The target is a MaoC family dehydratase.

Target sequence: MNLKVGDTFSKSREVTDELVEKFAEVSGDYNPIHLDDEFAKNTRFGKRIAHGMLGGAFISAVLGYELSVRKIVYLSQTMKFVAPVFIGDTVTAKATVANIREDKPIVTVETVCENQNGEMLIKGEAVLMMLE

Starting minibinder: SEEELMRRARKAFVRLMTLAAGKVGDNKKVKAFLNDKDAVDLIILYVERASPSKQQILFQHMTDGIANAEREGLDPKLIALMKKIREEMRRIMQ

Here is the predicted structure of the unmutated complex.
Amino acid sequence: MNLKVGDTFSKSREVTDELVEKFAEVSGDYNPIHLDDEFAKNTRFGKRIAHGMLGGAFISAVLGYELSVRKIVYLSQTMKFVAPVFIGDTVTAKATVANIREDKPIVTVETVCENQNGEMLIKGEAVLMMLE
Amino acid sequence: SEEELMRRARKAFVRLMTLAAGKVGDNKKVKAFLNDKDAVDLIILYVERASPSKQQILFQHMTDGIANAEREGLDPKLIALMKKIREEMRRIMQ
């Protein structure tokens, strides 16, 4: 087991128009608030926002690819969407190991997304099972 | 370029799907789509160039879009056009 409490993993990704279109295609979520400039202009956000779950997918990528352990499975994931993600933002997903149980291969991970200005976008927690 | 053409093709498909996800009352965008002769050709191109597995995904999205458009009572001309496109997609996938 290669994880320690306090270990931190992260990855940054620019949220492009193309990425949002591809996420709509993968998820089937074609809500015009993500894809239609004129529709989004008439919302409180004033412009298009990315799918909140795209940020969730970035968290998943950090846990599944950037973590030092590959044989893992999600048991749970909580997410609070604190601020919108705009097209053109750079989102950094960060995972910090908060707890490792001694009696079971269960790891608790603090998961957040921040934009290029350090503003919190998503705050949450993942519980993972290590498969060995 | 081929890359730019395929980007435009994807955007045409997305455009139709976002119209189908809409509500009654957005007639201006629907009319613009119905008058855009190139949009349908681009959608068909996007489907033709997709892998068989992606074609199945796109077909399902078109089917879901039609169902929503009918449920929400969107413009009958849009619904009819979507059904014609889906029929061509079915032909491509055979």

All structures and binding effects here are computed estimates that only experiments could confirm.

The first trial is A21S/H61F. The binder's A21 and H61 both touch target Y30, and H61 also rests on target E25 and hydrogen-bonds to its backbone. With these mutations applied, predicted binding is greatly reduced. No reliable pose emerges, perhaps partly because phenylalanine cannot supply that hydrogen bond. The starting design remains the incumbent.

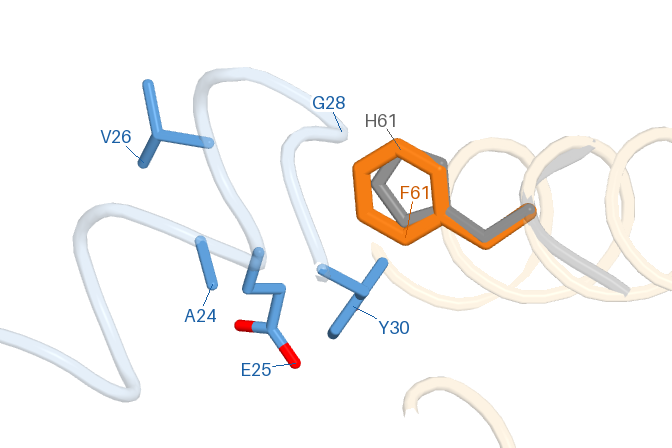
H61F overlaid on the earlier pose near target E25 and Y30, with the old side chain gray, the new one orange and target residues blue. Only one of the repeated predictions is pictured each time, with dashes for its possible hydrogen bonds; the text goes by what most predictions agree on, which may be fewer bonds.

M17F/H61Q changes the same histidine along with binder M17, which lies against target Y30. The pair renders the binder less potent in the prediction. The pose is uncertain, though a rigid ring or a longer amide may fit poorly around the tyrosine.

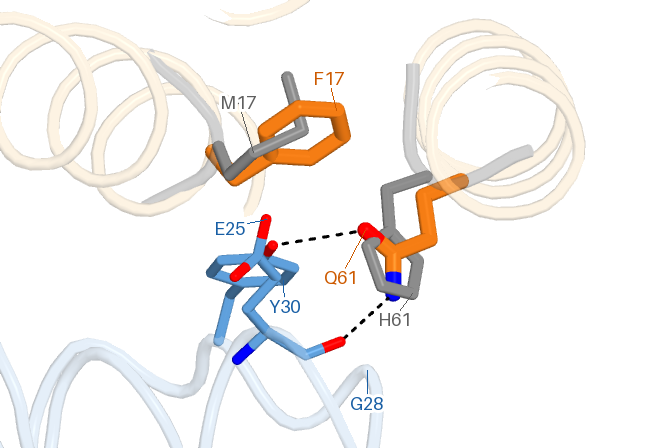
H61Q and M17F with target E25, G28 and Y30.

V14I/H61N combines another replacement of H61 with a mutation of V14, which touches target E21 and L35 from the binder's first helix. It likely makes a tighter binder and becomes the incumbent. I14 now reaches target Y30 too, while N61 keeps the backbone hydrogen bond and adds one to Y30. Either the extra packing or the compact amide could be responsible.

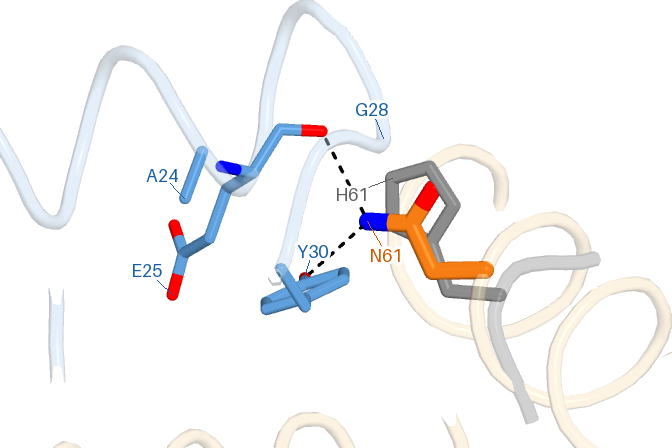
H61N with target A24, E25, G28 and Y30.

K23L/V24L alters two binder loop residues with no steady target contact. It makes predicted binding essentially no different, so the incumbent stays. Both leucines reach target P32, and L24 also meets F39, but these apparently peripheral contacts bring no net gain.

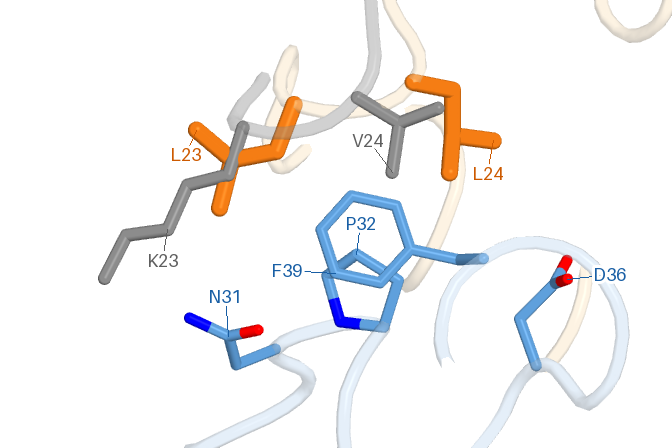
V24L and K23L with target N31, P32, D36 and F39.

K29E/K54E reverses two binder charges. K29 forms a salt bridge with target D36 and touches E38, while K54 pairs with target E25. With the incumbent as the baseline, this lowers predicted affinity. Neither glutamate holds a contact, and the acidic surface probably repels them. New packing by binder T18 and K23 does not compensate.

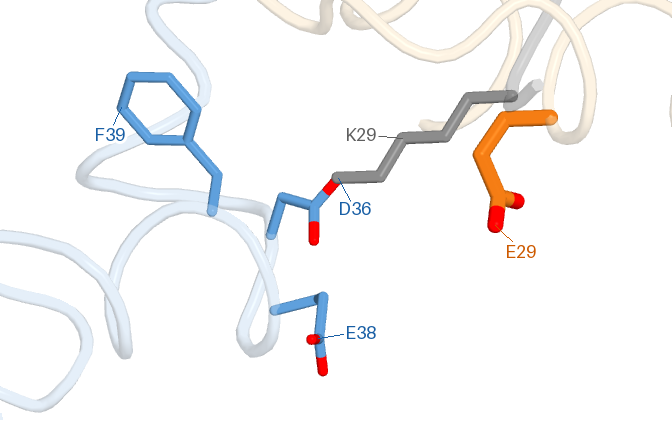
K29E with target D36, E38 and F39.

Q56R/N61H changes binder Q56, which has no steady contact, and N61, which hydrogen-bonds to target Y30 and the E25 backbone. With both applied, binding is presumably reduced. H61 bonds to Y30 but misses the backbone, and binder L58 leaves target E25. Since R56 makes no steady contact, the histidine is the likelier cause.

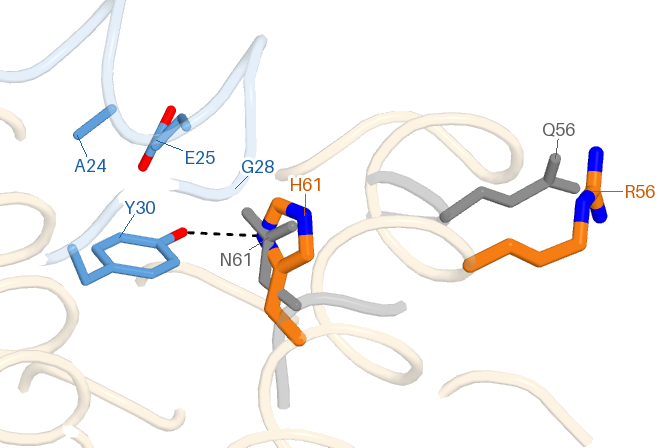
N61H and Q56R with target A24, E25, G28 and Y30.

M17E/T18S replaces first-helix residues that lie against target Y30 and P32, respectively. It renders the binder far less potent by prediction, with no dependable pose. Adding a charge and removing a methyl group plausibly spoils packing against these two rings.

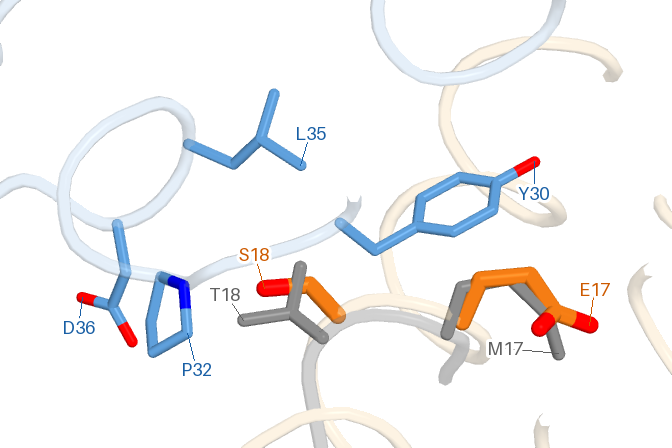
T18S and M17E with target Y30, P32, L35 and D36.

K11L/M17L swaps binder K11, salt-bridged to target D17 and E21, and M17, the neighbor of target Y30. The binder is likely neither tighter nor looser, and the incumbent stands. L17 still meets Y30, suggesting that leucine can stand in for methionine. L11 only grazes target E21 and binder I14 loses Y30, yet the contacts do not show why these losses cost so little.

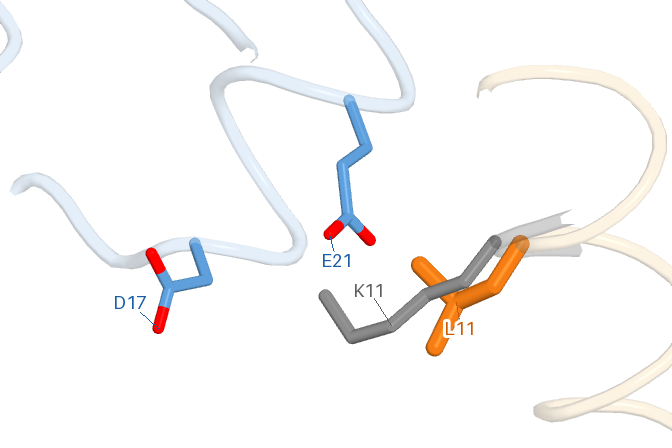
K11L with target D17 and E21.

M17I/L58Y again changes the methionine beside target Y30, together with L58, which touches target E25 from the binder's fourth helix. It makes predicted binding much weaker, and no convincing pose is found. Isoleucine's branch near the backbone or tyrosine's bulk may be hard to accommodate.

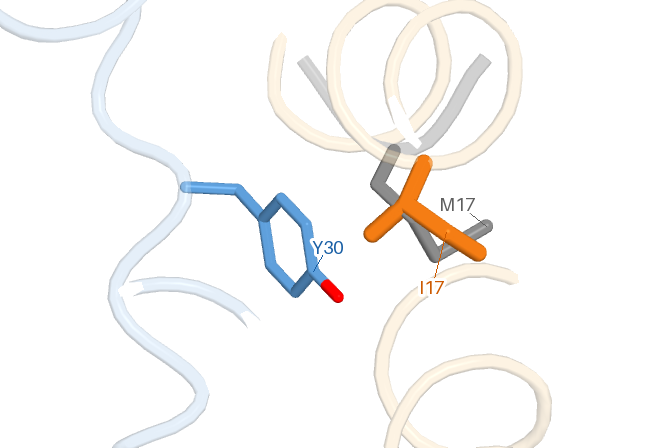
M17I with target Y30.

R10L/L58S replaces that same leucine and binder R10, which touches target E18 and forms a salt bridge with E21. Against the incumbent, it lowers predicted affinity. L10 and S58 merely brush target E21 and E25, respectively. Binder R7 picks up a salt bridge to E21, apparently too little to offset the lost contacts.

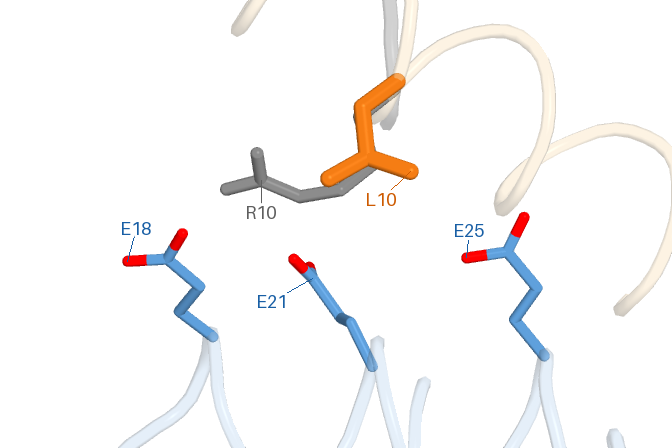
R10L with target E18, E21 and E25.

Y46L/N61I mutates Y46, which hydrogen-bonds to target E25 from the binder's third helix, and N61, which bonds to that residue's backbone and to Y30. With these applied, binding is presumably much reduced. The pose is unreliable, and since neither new side chain can hydrogen-bond, lost polar anchoring is a reasonable explanation.

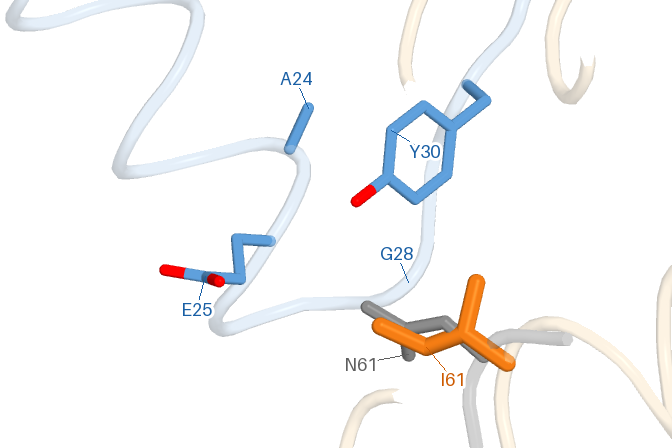
N61I with target A24, E25, G28 and Y30.

K54F/N61K replaces two binder partners of target E25, the salt-bridging lysine and the backbone-bonding asparagine. It renders the binder far less potent in the model, without a trustworthy pose. Phenylalanine cannot pair with a carboxylate, and lysine may be too long for asparagine's place.

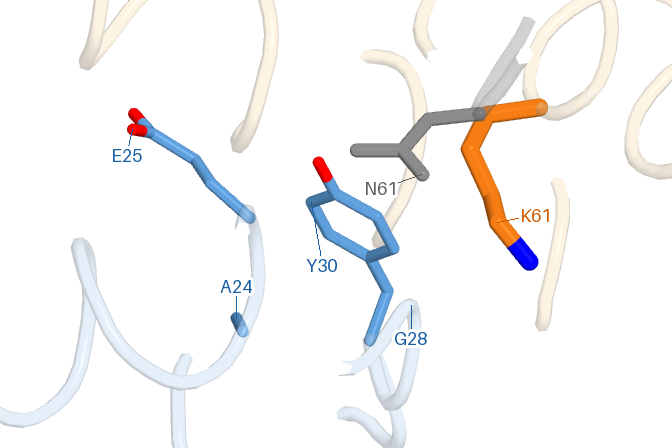
N61K with target A24, E25, G28 and Y30.

K11F/L58I changes the binder lysine that bridges target D17 and E21 and the leucine against target E25. It likely makes a looser binder. F11 rests on E21 without salt bridges, and I58 still touches E25, joined by binder I57. However, binder I14 loses its packing on target Y30, and Y46 its packing on E25. Because those salt bridges were dispensable in K11L/M17L, the new shapes may matter more than the missing charge.

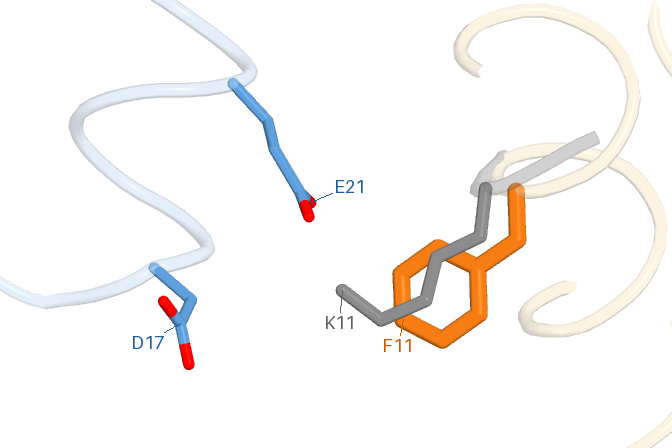
K11F with target D17 and E21.

K23R/V24S revisits the binder's loop, where neither residue steadily touches the target. It makes predicted binding about the same, and the incumbent is kept. The new residues make no steady contact either, which suggests a tolerant loop.

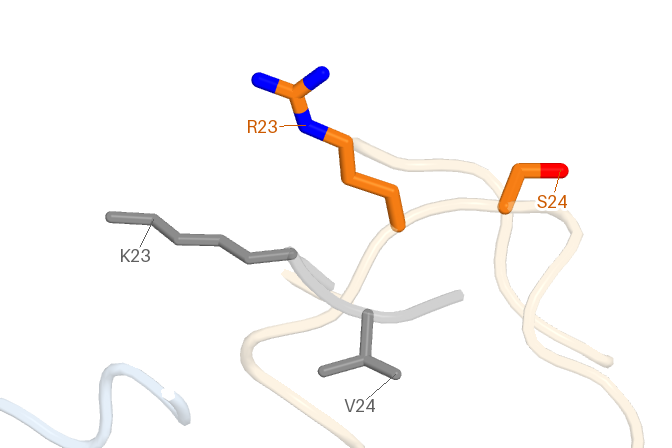
K23R and V24S, with the old binder laid onto the new pose and no target residue near enough to draw.

T18V/K31E changes binder T18, which rests on target P32, and second-helix K31, which has no steady contact. Relative to the incumbent, it raises predicted affinity, and both mutations are carried forward. V18 touches target P32 and L35, while E31 remains uninvolved. Binder K23 gains target N31, and I14 loses Y30. Trading a hydroxyl for a methyl probably suits this nonpolar patch, though the mutations are not tested separately.

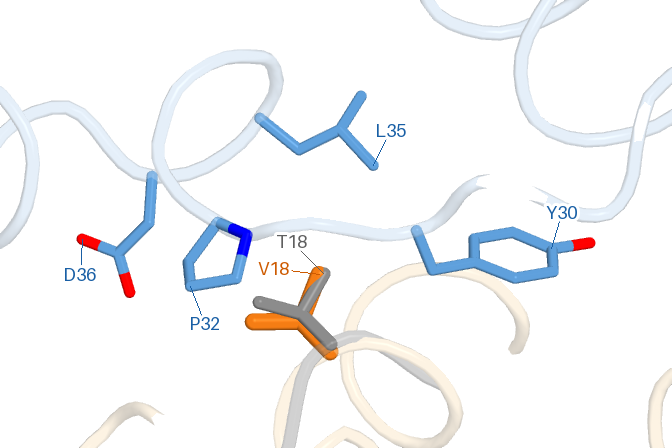
T18V with target Y30, P32, L35 and D36.

A21T/N27S replaces binder A21, now only skimming target Y30 and P32, and N27, which has no steady contact. With the pair applied, binding is presumably enhanced, giving a new incumbent. T21 packs against target Y30 and binder I14 regains it, while K23 leaves target N31. S27 makes no steady contact, so better filling around the tyrosine is the likelier explanation.

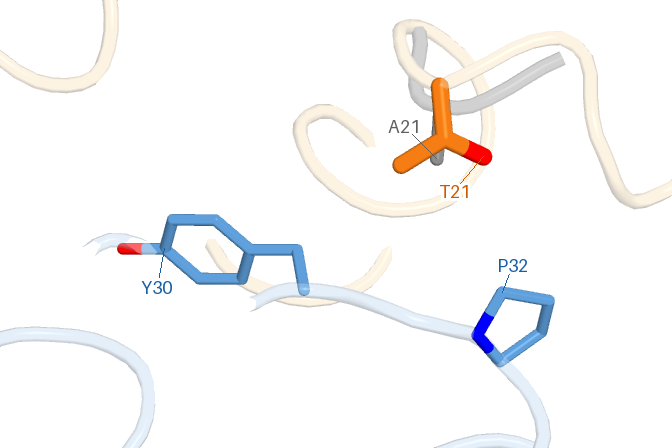
A21T with target Y30 and P32.

I14V/T21A restores two starting residues. Binder I14 touches target E21, Y30 and L35, and T21 touches Y30. The reversion renders the binder less potent by prediction, so the incumbent stays. V14 no longer reaches Y30 and A21 hardly does, while binder I57 gains target E25. This supports the value of enclosing the tyrosine, without showing which position matters more.

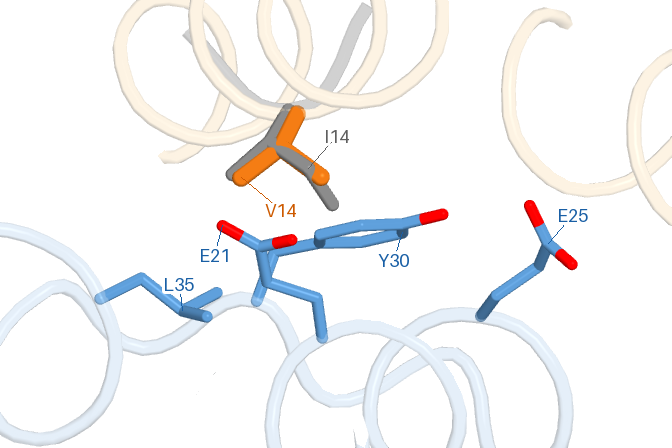
I14V with target E21, E25, Y30 and L35.

The best design carries V14I/T18V/A21T/N27S/K31E/H61N. It has a confidently modelled interface and is predicted to bind far better than the start.

Final sequence: SEEELMRRARKAFIRLMVLATGKVGDSKKVEAFLNDKDAVDLIILYVERASPSKQQILFQNMTDGIANAEREGLDPKLIALMKKIREEMRRIMQ

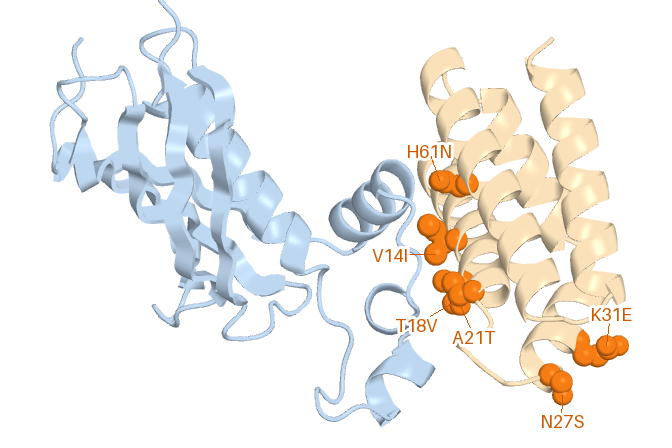
The whole final complex, with the target pale blue, the binder pale orange and side chains that differ from the start as orange spheres.

The predictions favor a binder that surrounds target Y30 and covers nearby P32 and L35 with medium-sized, mostly nonpolar side chains: isoleucine at 14, methionine or leucine at 17, valine at 18 and threonine at 21. At binder position 61 they favor asparagine, which hydrogen-bonds to both target Y30 and the E25 backbone.

The target's acidic residues call for donors and positive charges. Binder Y46, K54 and L58 meet target E25 with a hydroxyl, a charge and nonpolar packing, while binder R10 pairs with target E21, and K29 with D36 and E38. Binder K11 and loop positions 23 and 24 appear more forgiving.

With the caution that every mutation is tested in a pair, the predictions argue against acids at binder positions 17, 29 and 54, aromatic rings at 11, 17, 54 and 58, smaller residues at 14, 18, 21 and 58, and replacing N61 with anything bulkier or nonpolar.